The target is an expansin-like protein from Bursaphelenchus.

Target sequence: MKVFVLCVLATVVVSDNFTPKLNNPITGGEFTYYDASGSGACGLPLTGCNAAVSASLFTPTSTWGPNAQGVYVLQDPVCEDKCVKIQYNGKTASFPITDKCPGCDANHVDLATKAFTVLEPNTAVGVAKDATITYVDCSSTTVSTC

Starting minibinder sequence: QYKLSKEQLKLIEEELSKAQQKNNDRKSYLEVFEKLVDKFTSERELNAFFRVFAKKVERRLGKPFTFQ

Modelled complex:
Amino acid sequence: MKVFVLCVLATVVVSDNFTPKLNNPITGGEFTYYDASGSGACGLPLTGCNAAVSASLFTPTSTWGPNAQGVYVLQDPVCEDKCVKIQYNGKTASFPITDKCPGCDANHVDLATKAFTVLEPNTAVGVAKDATITYVDCSSTTVSTC
Amino acid sequence: QYKLSKEQLKLIEEELSKAQQKNNDRKSYLEVFEKLVDKFTSERELNAFFRVFAKKVERRLGKPFTFQ
């Protein structure tokens, strides 16, 4: 009598919400600004030159733990050396992702005010439209220092 | 607008970050609120605390935060 024990190797495909967006330009996007201070959703300092991105890009099952510097951070791909690259009105700049924007979809980025003014000096416009938004590894771009 | 002191802002940041790392849920942030609210005694301080606290919780939750 042959007993075949079918050992089903459950390959857990851990998919996150951010990685599918990497290097895929979004045209017709927009950016706004906010007063960024303290710490953000990633547990990293908000430098005033950072980006807040859609809550939909965060993975709900992500956990907290120390980074290489011993700082307790959210271990979510969107928080791990990721940038948003924005092309707007003939200008291009990239900013680190450190925060979450509750009212944004993936086509909308909420920048620290200084980051906004790198691309759009006139804050009175409120919403800068007709931008190309690309989520990238920070290592693949020149990160603005505002 | 009325601005909280650097020390008051640091206290809010520290308590919210601890709650975020533990559970990152409305219940945990309401517990922080109850812990801190009595430290803000003037009407101006309380209004600034409510505004700052709600904004920082919204960013951590990814959705609106309202007081009951």

All structures and changes in binding described here were predicted by computation, and none was measured.

## Variant 1

The starting design was the first template, and K56R/R59A/K63R altered its third helix and the following loop. Lys56 had hydrogen-bonded to the backbone of the target's Ser37, and Lys63 had grazed its Pro102. Arg59 had packed against the target's Tyr34, Asp99 and Pro102, hydrogen-bonded to the Lys100 backbone and formed a salt bridge with Asp110.

The combination was predicted to diminish binding sharply, and no reliable complex emerged. Alanine has neither arginine's reach nor its charge, making R59A the likeliest cause.

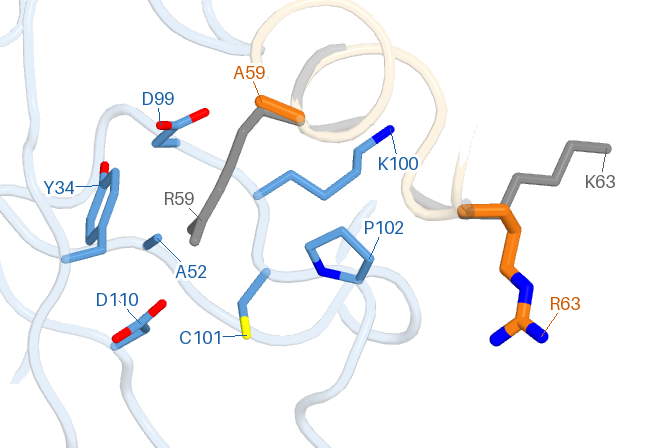
R59A and K63R on the template's pose, with old side chains gray, new ones orange and target residues, including Tyr34, Pro102 and Asp110, blue. Dashes in these pictures mark polar contacts in a single prediction; the text counts only contacts that most of the models share.

## Variant 2

Q21I/K56N/E58F replaced Gln21, which lay against the target's Trp64 and Tyr72, Lys56, which bonded to its Ser37, and Glu58, which rested on its Pro102. The calculation strongly disfavored the set and could not place the binder with confidence. Asparagine may have been too short to reach Ser37, though either hydrophobic replacement could also have fitted poorly.

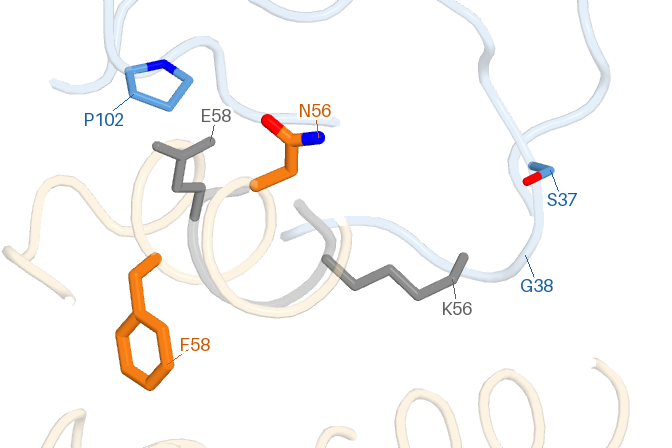
K56N and E58F on the template's pose, near the target's Ser37, Gly38 and Pro102.

## Variant 3

In E13K/K56R/R59L, changes to Lys56 and Arg59 were joined by a charge reversal at Glu13, which had packed on the target's Gly38 and hydrogen-bonded to its Ser39 backbone. Affinity was expected to fall steeply, and the binding mode became uncertain. Lysine cannot accept a hydrogen bond as glutamate does, and leucine cannot form a salt bridge, so both helices may have lost their hold.

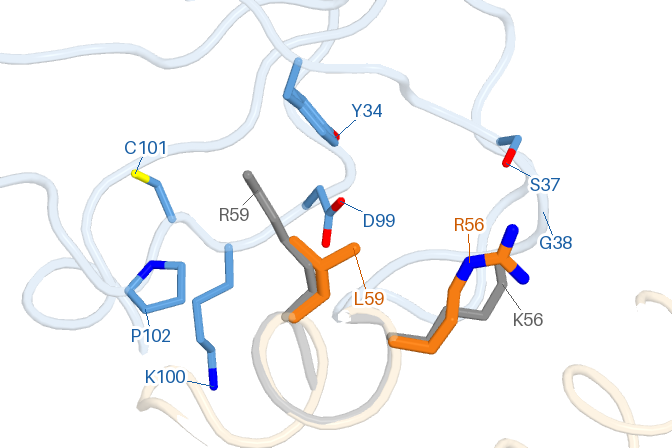
R59L and K56R on the template's pose, near the target's Tyr34, Ser37 and Asp99.

## Variant 4

N47M/E58K changed Asn47, which had no lasting target contact, and Glu58, the neighbor of the target's Pro102. This pair was predicted to be highly deleterious, leaving no dependable pose. That packing contact explained little, although another positive charge beside the binder's Lys56, Arg59 and Arg60 might have strained the helix.

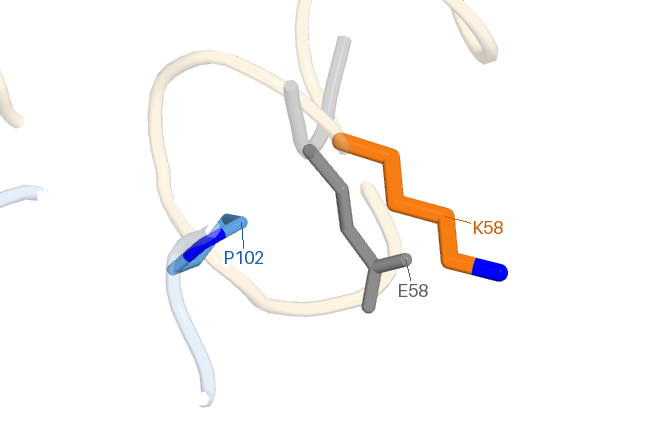
E58K beside the target's Pro102.

## Variant 5

S17K/Q21M/F50M altered Ser17, which only brushed the target's Ser39, Gln21, which leaned on its Trp64 and Tyr72, and Phe50, which made no steady contact with it. The variant was predicted to boost binding greatly and became the template.

Lys17 hydrogen-bonded to the backbone of the target's Gly43 and Tyr72, Met21 kept the aromatic packing, and Met50 stayed out of the interface. The binder's Glu13 and Arg60 gained hydrogen bonds to the target's Ser39. Arg60 also bonded through its own backbone to the target's Lys100, while Arg59 lost its bond there. Lysine probably reached carbonyls too distant for serine, and flexible, nonpolar methionine plausibly suited the aromatic rings, but no change could be credited alone.

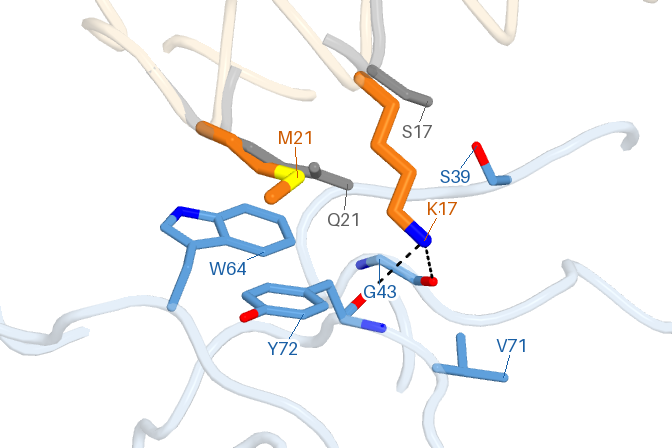
Q21M and S17K with the target's Gly43, Trp64 and Tyr72.

## Variant 6

K17V/Q20I/R59M replaced Lys17, with its backbone partners on the target, Arg59, with its salt bridge, and Gln20, which hydrogen-bonded to the target's Ala41 backbone and packed on its Trp64. A large reduction in affinity was expected, and no convincing complex formed. These hydrophobic replacements could make none of the polar bonds, which likely mattered more than any added packing.

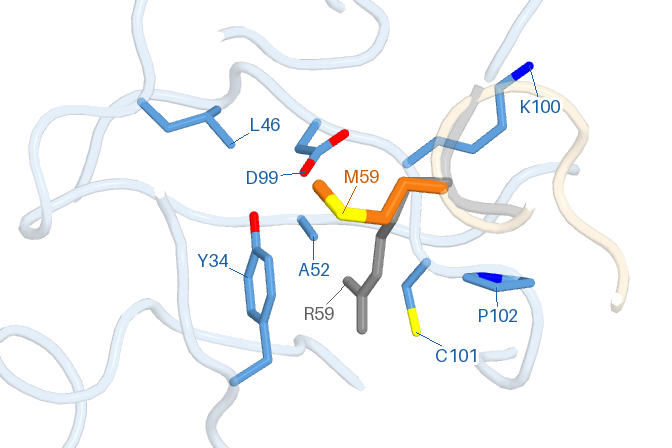
R59M on the template's pose, near the target's Tyr34, Asp99 and Pro102.

## Variant 7

E58K/R60Y changed Glu58, next to the target's Pro102, and Arg60, which bonded to its Ser39 and Lys100. The pair was heavily disfavored by the calculation, with the binder's placement unresolved. A rigid tyrosine may have fitted badly against the Ser39 loop, but E58K had already featured in a similar loss.

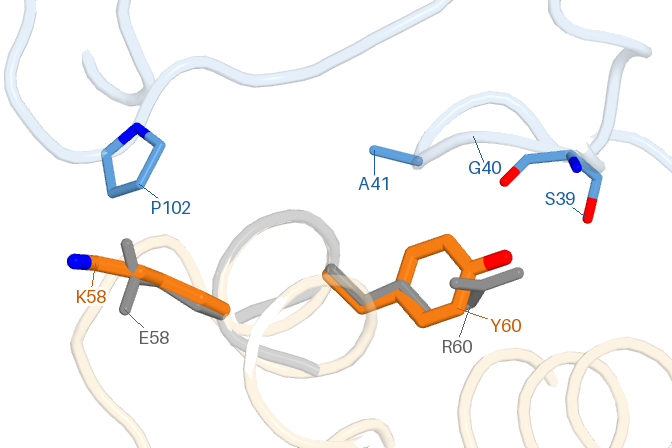
R60Y and E58K on the template's pose, near the target's Ser39, Gly40 and Pro102.

## Variant 8

M21I/R59V/K63V put branched side chains in place of Met21, on the target's Trp64 and Tyr72, Arg59, paired with its Asp110, and Lys63, at the edge of its Pro102. Binding was predicted to diminish markedly, and no trustworthy pose remained. Valine could not keep the salt bridge, and branching close to the backbone may also have weakened the helices.

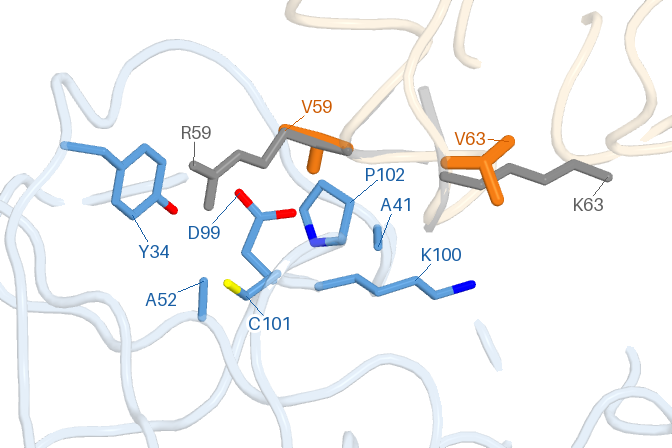
R59V and K63V on the template's pose, near the target's Tyr34, Lys100 and Pro102.

## Variant 9

G62H/K63R lay in the loop after the third helix. Gly62 had skimmed the target's Ala55, Lys100 and Pro102, and Lys63 only Pro102. The changes were predicted to be strongly deleterious, and the model settled on no clear complex. Such light contacts hardly accounted for this, but glycine may have allowed a turn or close approach that histidine could not.

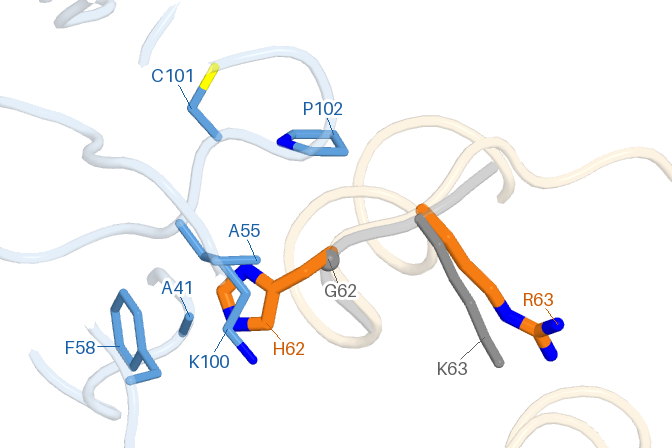
K63R and G62H on the template's pose, near the target's Ala55, Lys100 and Pro102.

## Variant 10

Q20V/R59I/R60K replaced Gln20, Arg59 and Arg60, which hydrogen-bonded or paired with the target's Ala41, Asp110 and Ser39, respectively. The set was expected to reduce affinity severely and gave no credible pose. Valine and isoleucine presumably left polar partners unsatisfied, so lysine's ability to stand in for Arg60 remained unknown.

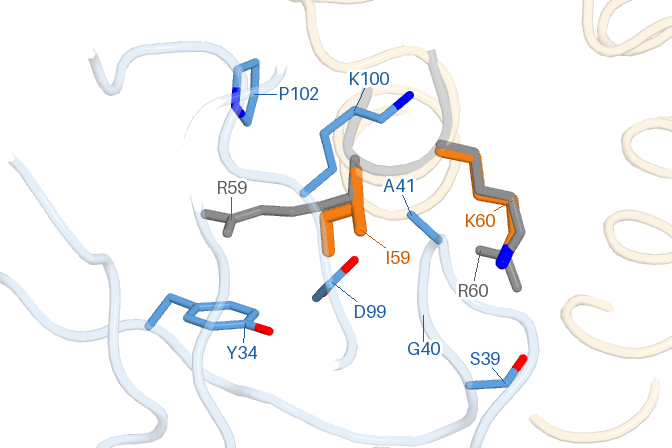
R59I and R60K on the template's pose, near the target's Tyr34, Ser39 and Lys100.

## Variant 11

Q20P/M21Q/R26E changed Gln20 and Met21, both against the target's Trp64, and Arg26, a second-helix residue without stable target contacts. The calculation disfavored it by a wide margin, and docking was uncertain. Proline was the chief suspect, since it disrupts helices and could not reproduce glutamine's bond to the target's Ala41.

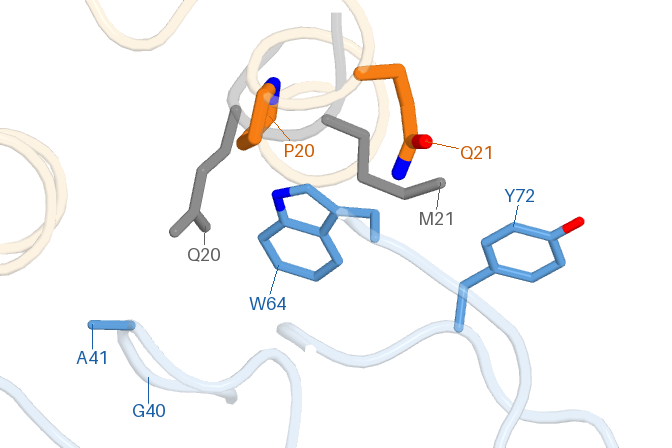
M21Q and Q20P on the template's pose, near the target's Ala41, Trp64 and Tyr72.

## Variant 12

E13K/K56R/R59L recurred on the current template, where Glu13 bonded to both the backbone and side chain of the target's Ser39. Lys56 still met the target's Ser37, and Arg59 its Asp110. Again binding was predicted to diminish drastically, without a reliable pose. The contacts gained in variant 5 apparently could not compensate.

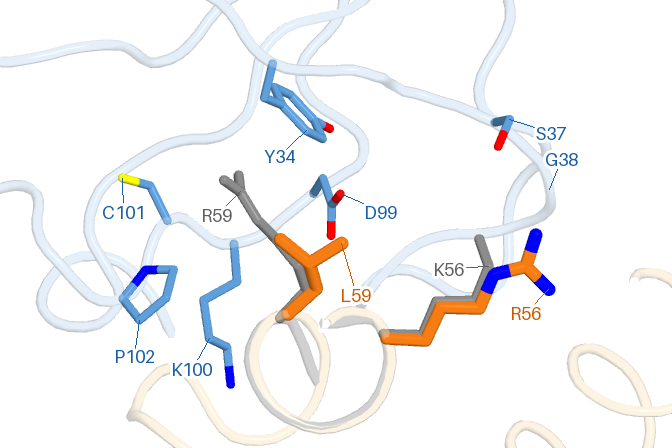
R59L and K56R on the template's pose, near the target's Tyr34, Ser37 and Pro102.

## Variant 13

Q20K/E58K placed lysines where Gln20 had met the target's Ala41 and Trp64 and Glu58 its Pro102. The pair was predicted to be very deleterious, and the binder found no well-defined position. Lysine may have been a poor substitute for glutamine's neutral amide, although the recurring E58K could equally have been responsible.

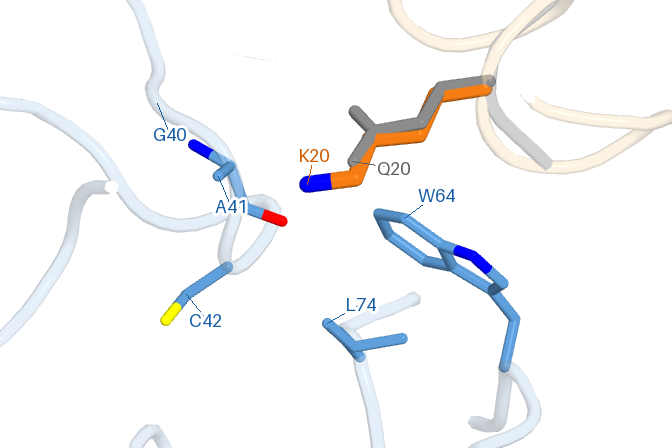
Q20K on the template's pose, near the target's Ala41 and Trp64.

## Variant 14

M21Q/A54S restored glutamine at Met21, which packed against the target's Trp64 and Tyr72, and changed Ala54, which had no regular target contact. Affinity was expected to drop substantially.

The binder still docked, with Gln21 on the same rings and Ser54 outside the interface, but Lys17 lost its bonds to the target's Gly43 and Tyr72. Methionine may therefore have helped position Lys17, unless the serine, a weaker helix former, had shifted the fold.

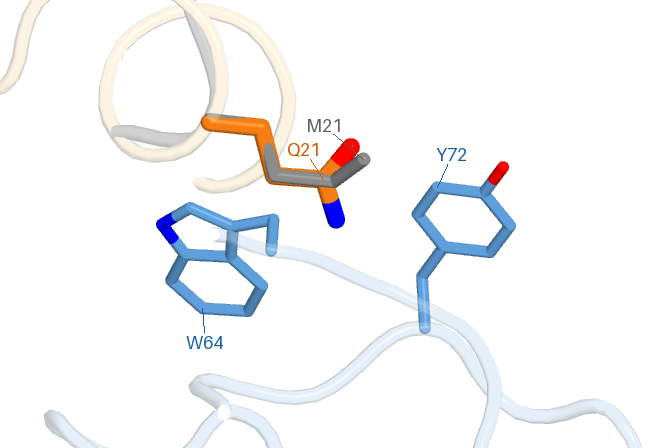
M21Q against the target's Trp64 and Tyr72.

## Variant 15

L16I/R44K made conservative changes to Leu16 in the first helix and Arg44 in the third, neither in steady contact with the target. The pair was expected to enhance affinity and was carried forward as the template.

Neither new residue engaged the target. The binder's Arg60 gained packing on the target's Gly40, while Arg59 lost its packing on Pro102. The helices may have settled differently, but the contacts offered no clear explanation.

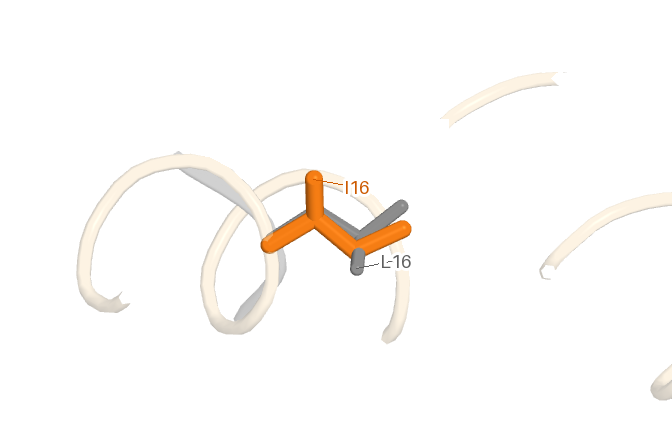
L16I, with no target residue close enough to be drawn.

## Variant 16

K17L/E58R/R59Q replaced Lys17, bonded to the target's Gly43 and Tyr72, Glu58, on its Pro102, and Arg59, which met its Tyr34 and Asp110. The calculation strongly disfavored the variant and returned no secure pose. Leucine could not donate lysine's hydrogen bonds, and glutamine, though polar, lacked the charge for a salt bridge, so either loss might have contributed.

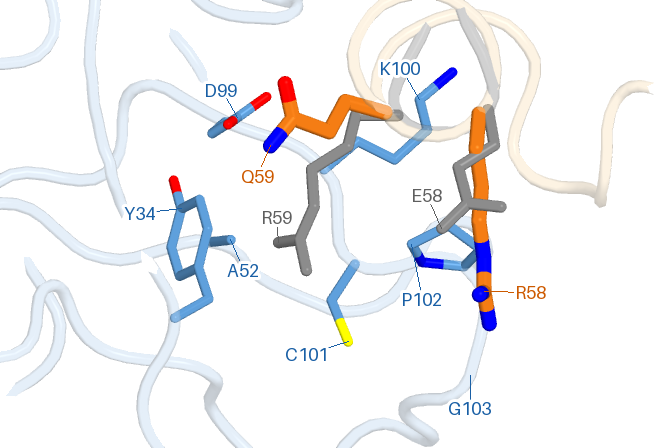
R59Q and E58R on the template's pose, near the target's Tyr34, Asp99 and Pro102.

## Variant 17

N24V/K56E/L61I changed Asn24, a loop residue without persistent target contacts, Lys56, bonded to the target's Ser37 backbone, and Leu61, which grazed its Lys100. Predicted binding diminished greatly, and the complex was left undefined. Glutamate cannot donate a hydrogen bond to a backbone carbonyl, making K56E a plausible cause.

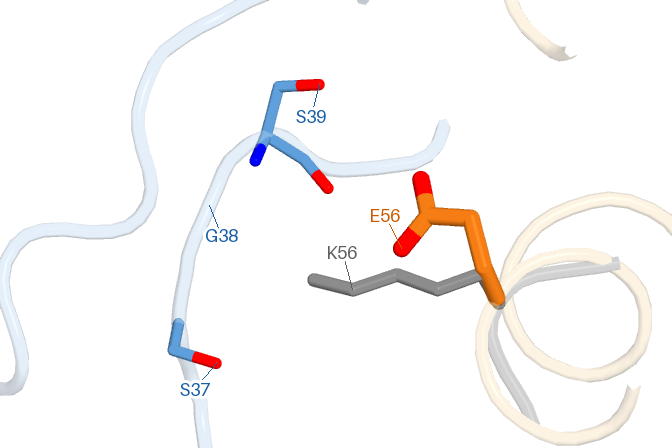
K56E on the template's pose, near the target's Ser37, Gly38 and Ser39.

## Variant 18

N24Q/G62N altered Asn24 again, along with Gly62, which lightly touched the target's Ala55, Lys100 and Pro102. The pair was predicted to be highly deleterious.

Yet the binder stayed docked. Gln24 made no steady contact, and Asn62 packed on the target's Ala55. The binder's Arg59 regained its contacts with the target's Lys100 backbone and Pro102, and Arg60 bonded to the Gly40 backbone. These gains did not explain the outcome, though a side chain at binder position 62 may have crowded or strained the loop.

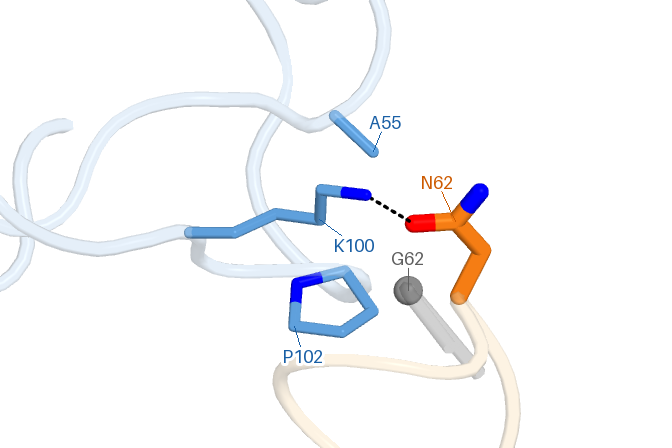
G62N with the target's Ala55, Lys100 and Pro102.

## What the predictions favored

The best design was variant 15, carrying L16I/S17K/Q21M/R44K/F50M. It had a confidently modelled interface and was predicted to bind far better than the start.

Final sequence: QYKLSKEQLKLIEEEIKKAQMKNNDRKSYLEVFEKLVDKFTSEKELNAFMRVFAKKVERRLGKPFTFQ

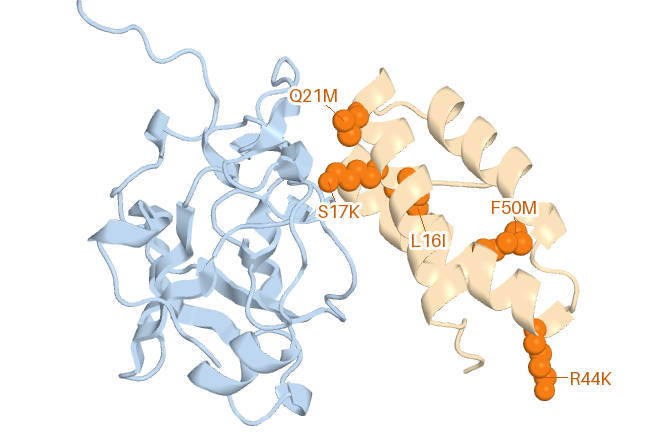
The whole final complex, with the target pale blue, the binder pale orange and side chains that differ from the start as orange spheres.

Because changes always came in groups, the preferences at single positions remained inferences. The predictions favored long polar side chains able to reach the target's exposed backbone. On the binder's first helix, these were Glu13 for the target's Ser39, Lys17 for Gly43 and Tyr72, and the amide of Gln20 for Ala41. Beside them, flexible Met21 covered the target's Trp64 and Tyr72.

On the third helix, the calculation favored Lys56 as a donor to the target's Ser37, Glu58 against Pro102, Arg59 against Tyr34 and paired with Asp110, and Arg60 along the loop from Ser39 to Ala41. Ile16 and Lys44 were favored together despite lying outside the interface.

The predictions argued against hydrophobic replacements for the binder's polar anchors, charge reversals at positions 13, 56 and 58, proline within the first helix, and anything larger than glycine at position 62. Above all, they favored keeping Arg59, since every variant that replaced it was expected to bind far more weakly.